Side-chain replacements in a minibinder against a Bradyrhizobium YunG family protein

The binder covered a surface of the YunG family protein, from an unclassified Bradyrhizobium, made up of a short strand, neighbouring loops and the edges of helices. It had 77 residues in three helices, with a long loop after the first. No experimental data were used, and all structures and binding effects were predicted by computation.

Target sequence: MSFDPDDVERTLQKVWSPSTARQWTERNPAAGQCNVTSLLIHELFGGELLKTPLPAGDHFYNRIDGKRYDFTARQFEQPIAYVDLPASRTEAELGATSDQLAELRDAFRRGHPAS

Starting binder sequence: QTREEILRRLAQNPNQPGPAANNGGYPPGEIGYAEEMIATLKRRIRTTTDPAVREVYEKWLRNAQERLARLKREAAQ

Structure prediction before any mutation:
Amino acid sequence: MSFDPDDVERTLQKVWSPSTARQWTERNPAAGQCNVTSLLIHELFGGELLKTPLPAGDHFYNRIDGKRYDFTARQFEQPIAYVDLPASRTEAELGATSDQLAELRDAFRRGHPAS
Amino acid sequence: QTREEILRRLAQNPNQPGPAANNGGYPPGEIGYAEEMIATLKRRIRTTTDPAVREVYEKWLRNAQERLARLKREAAQ
Repeated sequence: MSFDPDDVERTLQKVWSPSTARQWTERNPAAGQCNVTSLLIHELFGGELLKTPLPAGDHFYNRIDGKRYDFTARQFEQPIAYVDLPASRTEAELGATSDQLAELRDAFRRGHPAS
Repeated sequence: QTREEILRRLAQNPNQPGPAANNGGYPPGEIGYAEEMIATLKRRIRTTTDPAVREVYEKWLRNAQERLARLKREAAQ
């Protein structure tokens, strides 16, 4: 699957739901979605997982072909100051259930154009 | 990236909202959010080896404890 960041972002906006993270709201659909989203993007497109520590917990996102992609940045009212620390899949999985990740994966595949 | 750059960026986020307990968390205005934040910060303080990074986490912890105390007072009234 080729990586098109604009298409990925549009698809994610449509498929995030309370089933992919319980913090979801209509006004902030990216809320709480960083663990499942970063894991899915890593699974689909490879690259590296990154994190930035915040007071409430680590914020996870991706690096693909050397570039940072934070598809859940919209959950924040103000831009965060990224630290770009290496993250492991195990760390990101601590805040994401297998059901949440499976739901996001299935919904993304239904909403994403066939290759 | 340098240790000084890391510390500078961390300090820029003391009041930024973030995922509470990595997706299982509470809305930011709830007591549970503050409790999860405190638990996370205590773990970070126990495990970090850099004194300057620990100092940042300790400041964040003091802020979270004050937030929790305020939320508990408001809930009791």

Each mutant was made from the current lead, initially the starting binder, and compared with it. All replacements were in the binder.

The first mutant combined R44E and W60Y. Arg44 had touched target Pro53, hydrogen-bonded to the Leu54 backbone and formed a salt bridge with Asp58, while Trp60 lay against target Pro53, Leu54 and Pro55. The pair was predicted to destabilize the complex severely, and no reliable pose emerged. Glutamate may have been repelled by target Asp58, and tyrosine offered less nonpolar surface.

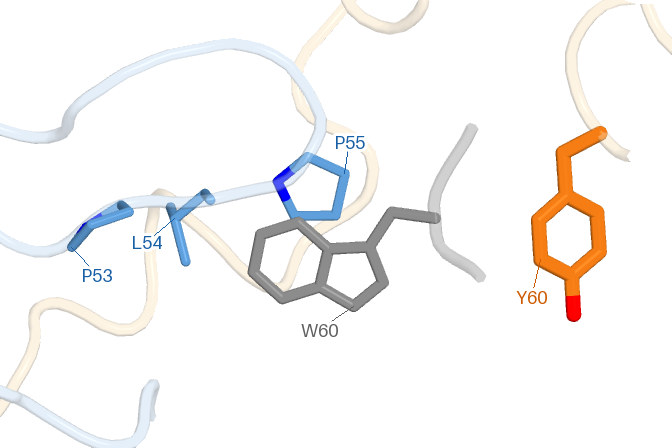
W60Y on the lead's pose beside target Pro53, Leu54 and Pro55, with the old side chain gray, the new one orange and target residues blue. Dashes in these pictures mark polar contacts in a single prediction; only those that persist from model to model count as bonds in the text.

L10E and G18E replaced a first-helix leucine resting on target Pro53 and Val83 and a loop glycine that grazed target Ala56. The mutant scored far below the lead and could not be placed with confidence. Burying a charge against nonpolar residues was a plausible cost, as was losing glycine's flexibility.

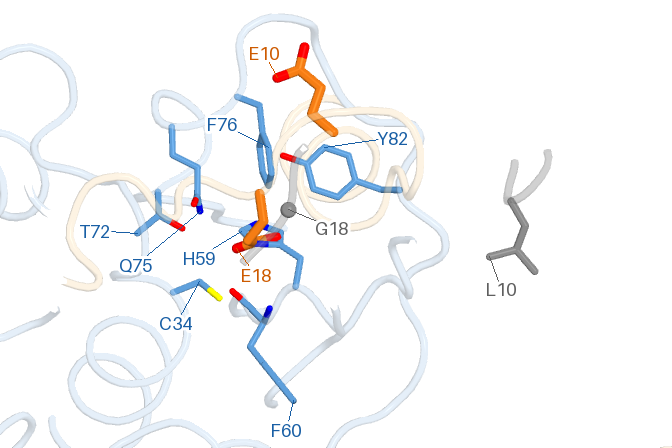
L10E and G18E on the lead's pose, with target residues including His59, Phe60 and Phe76.

Q16Y and W60V altered a loop glutamine bonded to the target Pro79 backbone and the tryptophan covering target Pro53 to Pro55. Binding was much less likely, by the model, and the pose was uncertain. Valine was probably too short to cover that stretch, although Tyr16 may also have contributed.

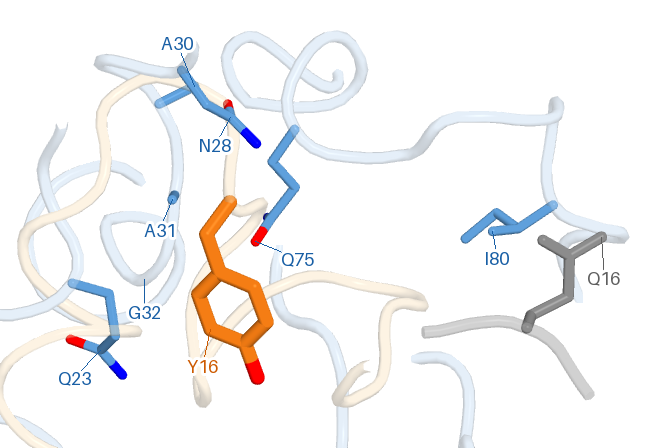
Q16Y on the lead's pose, with target residues including Gln23, Ala31 and Ile80.

L7V, N13Q and T40N were tested together. Leu7 had no persistent target contact, Thr40 brushed target Gly57, and Asn13 touched target Leu54 and Ala81, bonding to the latter's backbone. The predicted effect was positive, and this mutant became the current lead. The replaced positions kept their contacts, while binder Pro14 gained packing on target Gln78 and binder Arg44 a bond to the target Pro55 backbone. A subtle reseating may have helped, but no single replacement could be credited.

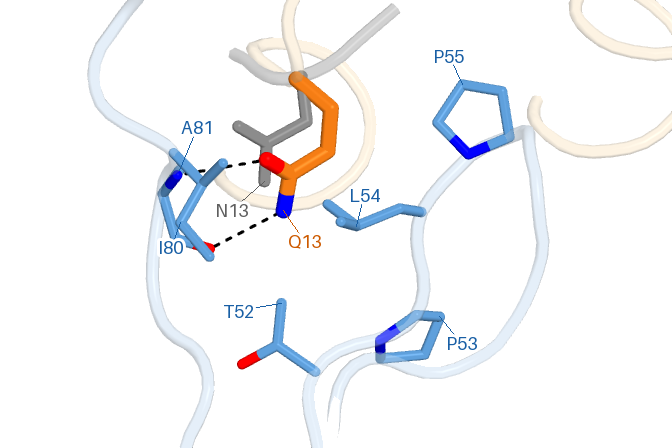
N13Q beside target Leu54, Ile80 and Ala81.

P14Q and Y33I removed the proline on target Gln78 and a second-helix tyrosine on target Ala56. This mutant scored below the lead. Gln14 only skimmed target Pro55 and Ile33 made no lasting contact, losses that apparently outweighed new packing of binder Gln16 on target Ile80.

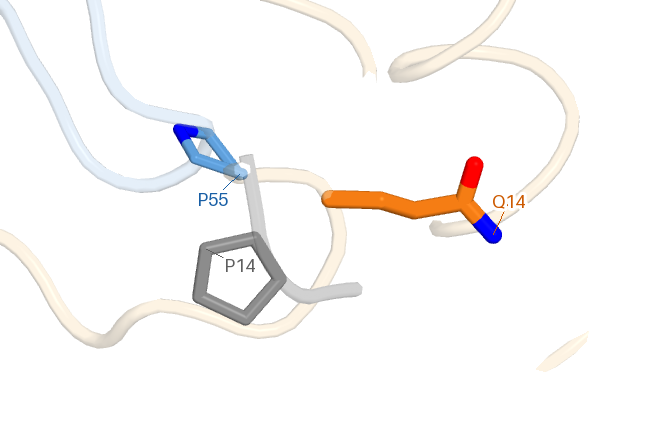
P14Q near target Pro55, with the old binder laid onto the new pose.

The next mutant carried P17N, M37E and R44K. Pro17 had no stable contact, Met37 lay on target Pro55 and Ala56, and Arg44 touched target Gly57 and bonded to the Leu54 and Pro55 backbone. The set was predicted to destabilize the complex. Asn17 stayed unengaged, Glu37 kept the packing, and binder Tyr26 gained a backbone bond to target Arg22. Lys44 traded the arginine's contacts for a salt bridge with target Asp58, possibly a poor exchange.

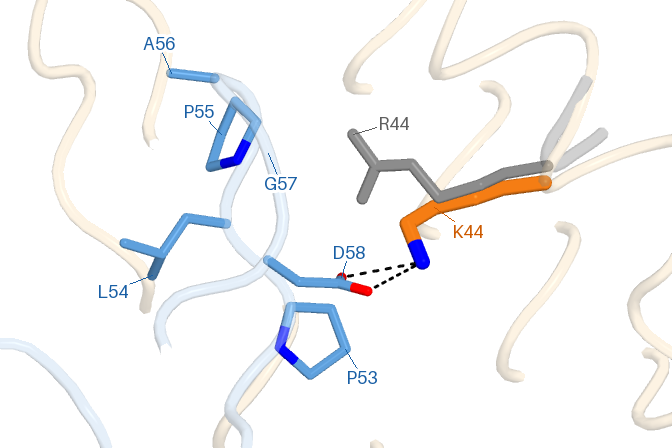
R44K beside target Leu54, Pro55 and Asp58.

P19N and W60T replaced a loop proline on target Ala31 and the tryptophan on target Pro53 to Pro55. The predicted effect was strongly negative, with no dependable pose. Every smaller residue tried at binder position 60 had now accompanied this result, suggesting a need for the broad indole ring, although none was tested alone.

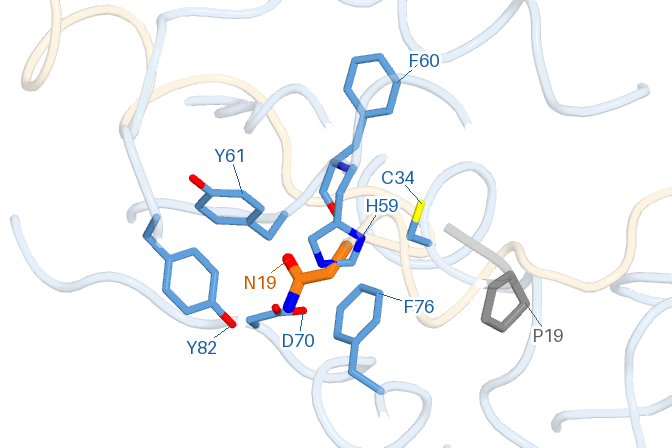
P19N on the lead's pose, with target residues including His59, Phe60 and Tyr61.

N15P, E36I and M37E changed two residues without regular target contacts and the methionine on target Pro55 and Ala56. The mutant was far less likely to bind, by the model. Glu37 retained only target Pro55, and the other two remained unengaged. So small a contact change hardly explained the result; Pro15 may have distorted the loop.

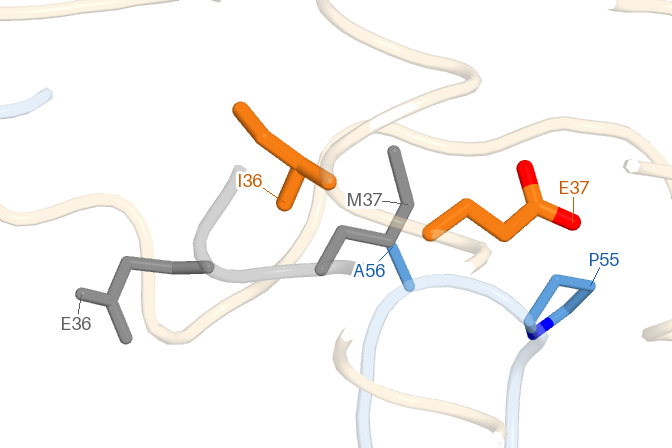
M37E and E36I near target Pro55 and Ala56.

L10S, N22Q and Y33F altered the leucine on target Pro53, a loop asparagine bonded to target Gln100 and the tyrosine on target Ala56. The combination scored well below the lead. The binder shifted, Ser10 moved to target Ala56, Gln22 and Phe33 disengaged, and binder Gln1 lost its bond to the target Val83 backbone. Loss of leucine's nonpolar bulk may have loosened the first helix.

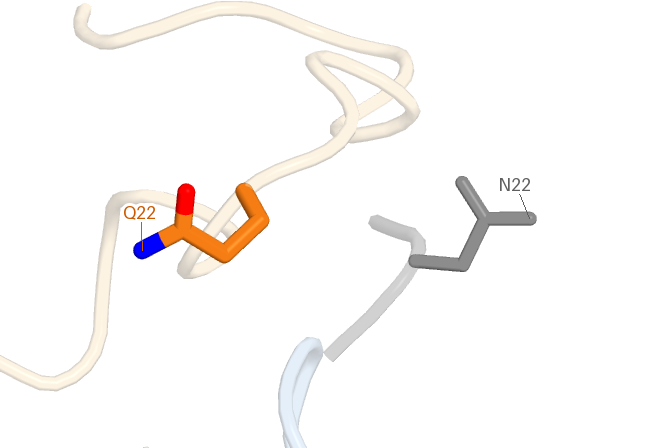
N22Q with the old binder laid onto the new pose and no target residue close enough to draw.

Q12I, Q13N and N23D followed. Gln12 had grazed target Ala81, Gln13 held target Leu54 and Ala81, and Asn23 bonded to the target Ala56 backbone. Their predicted effect was negative. Ile12 packed on target Ala81, Asn13 kept the glutamine's contacts, and binder Tyr57 gained a bond to target Asp58. Asp23, lacking an amide donor, lost its bond and merely brushed target Arg22, one possible cause.

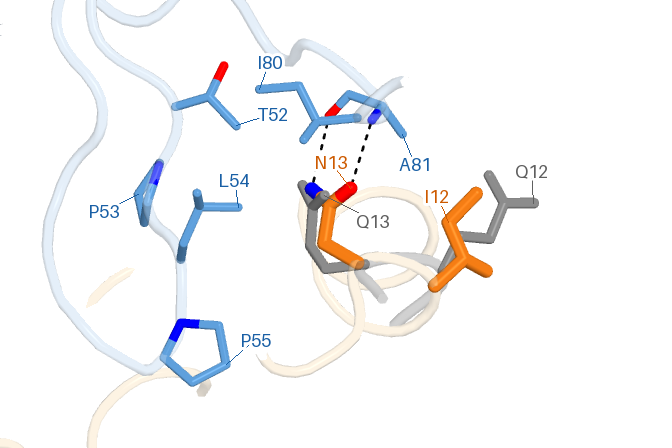
Q13N and Q12I beside target Leu54, Ile80 and Ala81.

Q1M and M37E replaced the terminal glutamine, which touched target Val83 and bonded to its backbone, and the methionine on target Pro55 and Ala56. The pair was predicted to stabilize the complex and was carried forward in the new lead. Met1 kept the packing without the bond, and Glu37 kept both partners. Methionine may have suited the nonpolar valine, but the contacts did not clearly explain the gain. The earlier losses with M37E thus probably arose from its companion replacements.

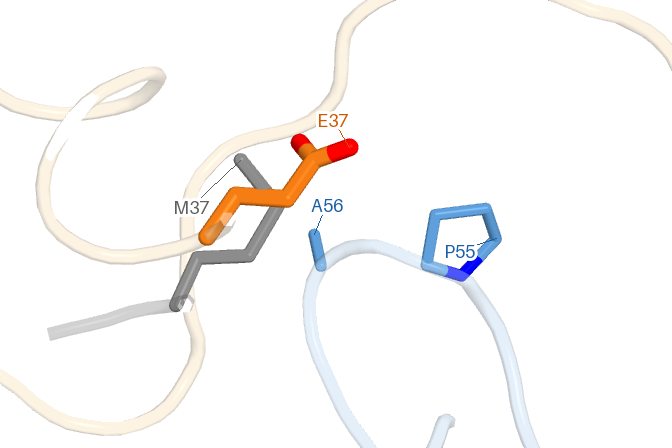
M37E beside target Pro55 and Ala56.

P17N and R44K were then applied to this lead, in which Pro17 had no persistent contact and Arg44 bonded to the target Leu54 and Pro55 backbone. By the model, binding became much less likely. Lys44 again paired with target Asp58 instead, and Asn17 skimmed target Glu77. Binder Gln16 gained target Phe76, while binder Pro19 left target Ala31. Lysine's single amine probably could not reproduce the bonding of the branched guanidinium group.

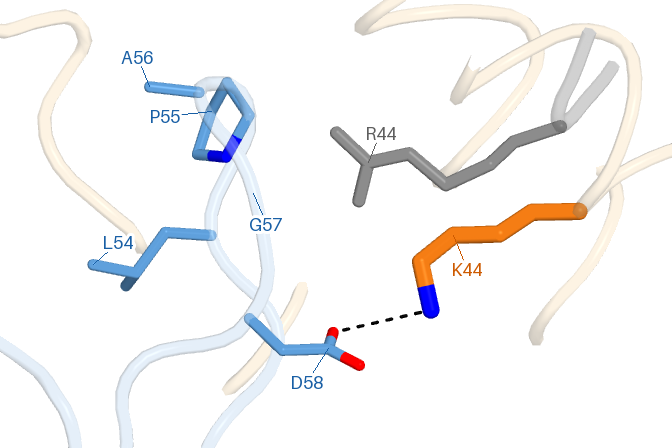
R44K with target Leu54, Pro55 and Asp58.

P17N and E36I changed two residues that made no lasting contact with the target. The mutant scored below the lead. Neither new residue engaged the target, so contacts offered no explanation. The milder loss than with P17N and R44K was consistent with a cost from Lys44.

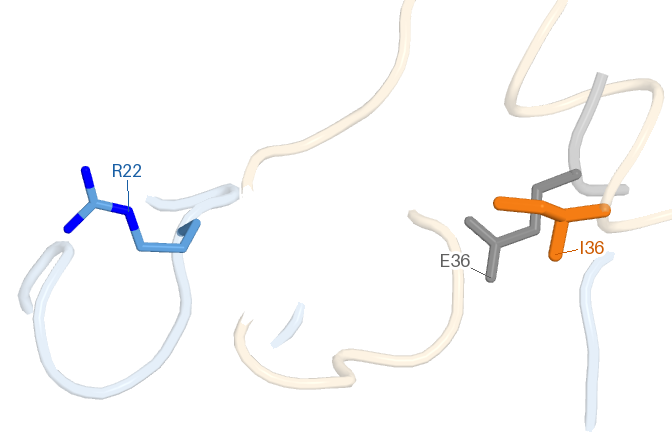
E36I near target Arg22.

Q13F and Q16E replaced both loop glutamines. Gln13 had touched target Leu54 and Ala81 and bonded to the Ala81 backbone; Gln16 had packed on target Gln78 and bonded to the Glu77 and Gln78 backbone. The predicted effect was markedly negative. In a shifted pose, Phe13 lay on target Leu54, Pro55 and Ile80, Glu16 disengaged, and binder Pro14 and Pro19 lost their packing, despite gains elsewhere. Neither new side chain could donate a hydrogen bond, which probably unmoored the loop.

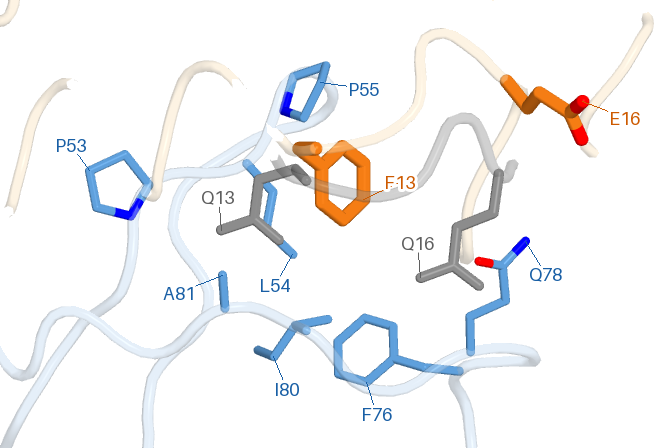
Q13F and Q16E with target residues including Leu54, Gln78 and Ala81.

I6M, Q16D and L41S altered the isoleucine on target Val83, the glutamine bonded to target Glu77 and Gln78, and a second-helix leucine on target Pro55. They were predicted to destabilize the complex. Met6 kept its contact, but Asp16 and Ser41 only brushed their partners. The pose moved, binder Arg44 lost its backbone bonds, and binder Arg9 approached the like-charged target Arg68. The shorter side chains probably gave up too much bonding and packing for new loop contacts to compensate.

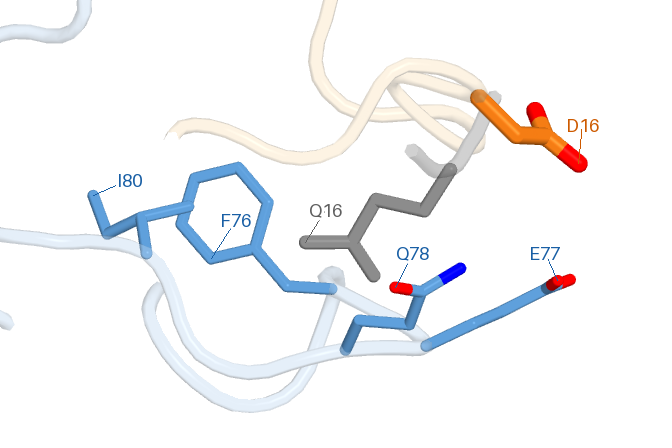
Q16D beside target Phe76, Glu77 and Gln78.

I6M, P17N and E30T changed the isoleucine on target Val83 and two residues with no regular contact. This mutant was less likely to bind, by the model. Met6 stayed on the valine and Thr30 remained free. Asn17 packed on target Phe76 and Gln78 and took over the Glu77 and Gln78 backbone bonds from binder Gln16. This exchange, with added contacts from binder Tyr33 and Arg44, perhaps failed to offset the loss of proline's rigidity.

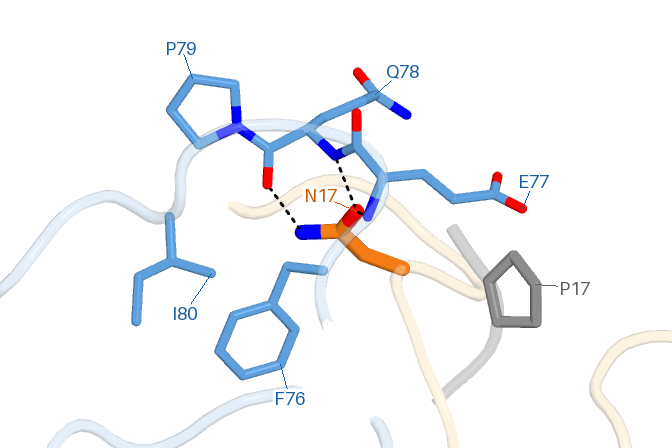
P17N beside target Phe76, Glu77 and Gln78.

R9K and L10Q replaced neighbours that both touched target Val83, with Arg9 also bonding to the target Tyr82 backbone and Leu10 resting on target Pro53. The pair scored far below the lead. Lys9 kept the packing but lost the bond, and Gln10 exchanged its packing for a bond to the target Pro53 backbone. As with glutamate and serine, a polar residue seemed ill suited to this nonpolar site.

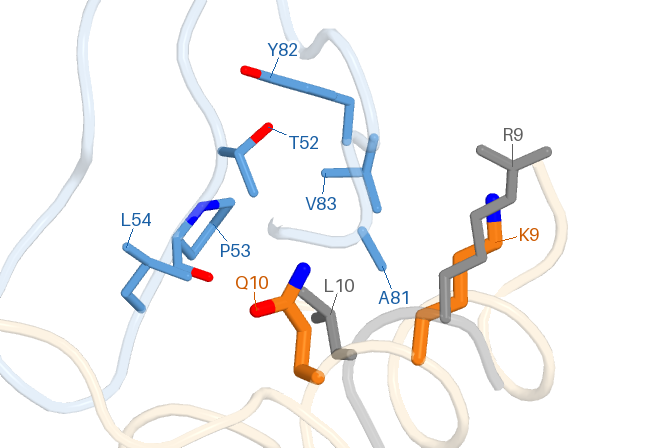
L10Q and R9K beside target Pro53, Tyr82 and Val83.

M1L and R44V replaced the methionine on target Val83 and the arginine bonded to the target Leu54 and Pro55 backbone. A large destabilization of the complex was predicted, and no credible pose was found. Valine's inability to make those bonds seemed a likelier cause than the conservative terminal change.

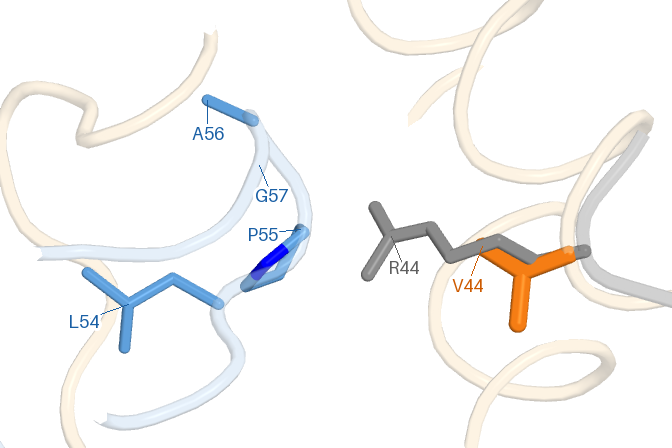
R44V on the lead's pose beside target Leu54, Pro55 and Gly57.

The best design carried Q1M, L7V, N13Q, M37E and T40N. It scored far above the starting binder, and its interface was predicted with confidence.

Final binder sequence: MTREEIVRRLAQQPNQPGPAANNGGYPPGEIGYAEEEIANLKRRIRTTTDPAVREVYEKWLRNAQERLARLKREAAQ

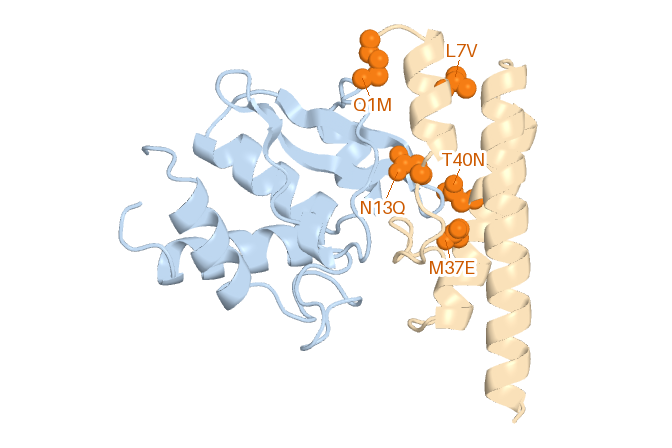
The final complex, with the target pale blue, the binder pale orange and side chains differing from the start as orange spheres.

Although replacements were always tested in groups, the predictions favored nonpolar cover for target Pro53, Leu54, Pro55 and Val83, supplied by binder Trp60, Leu10, Leu41, Ile6 and Met1. They also favored long hydrogen-bond donors facing the exposed target backbone: binder Arg44 at Leu54 and Pro55, Arg9 at Tyr82, Gln13 at Ala81, and Gln16 at Glu77 and Gln78. Binder Pro14 and Pro19 added loop packing on target Gln78 and around target Ala31, and glutamate was accommodated at binder position 37.

In the binder, the predictions argued against smaller residues at position 60, polar ones at 10, acidic ones at 16, and replacing the loop prolines. They also favored keeping Arg44, since a lysine salt bridge to target Asp58 did not appear to make up for its backbone bonds.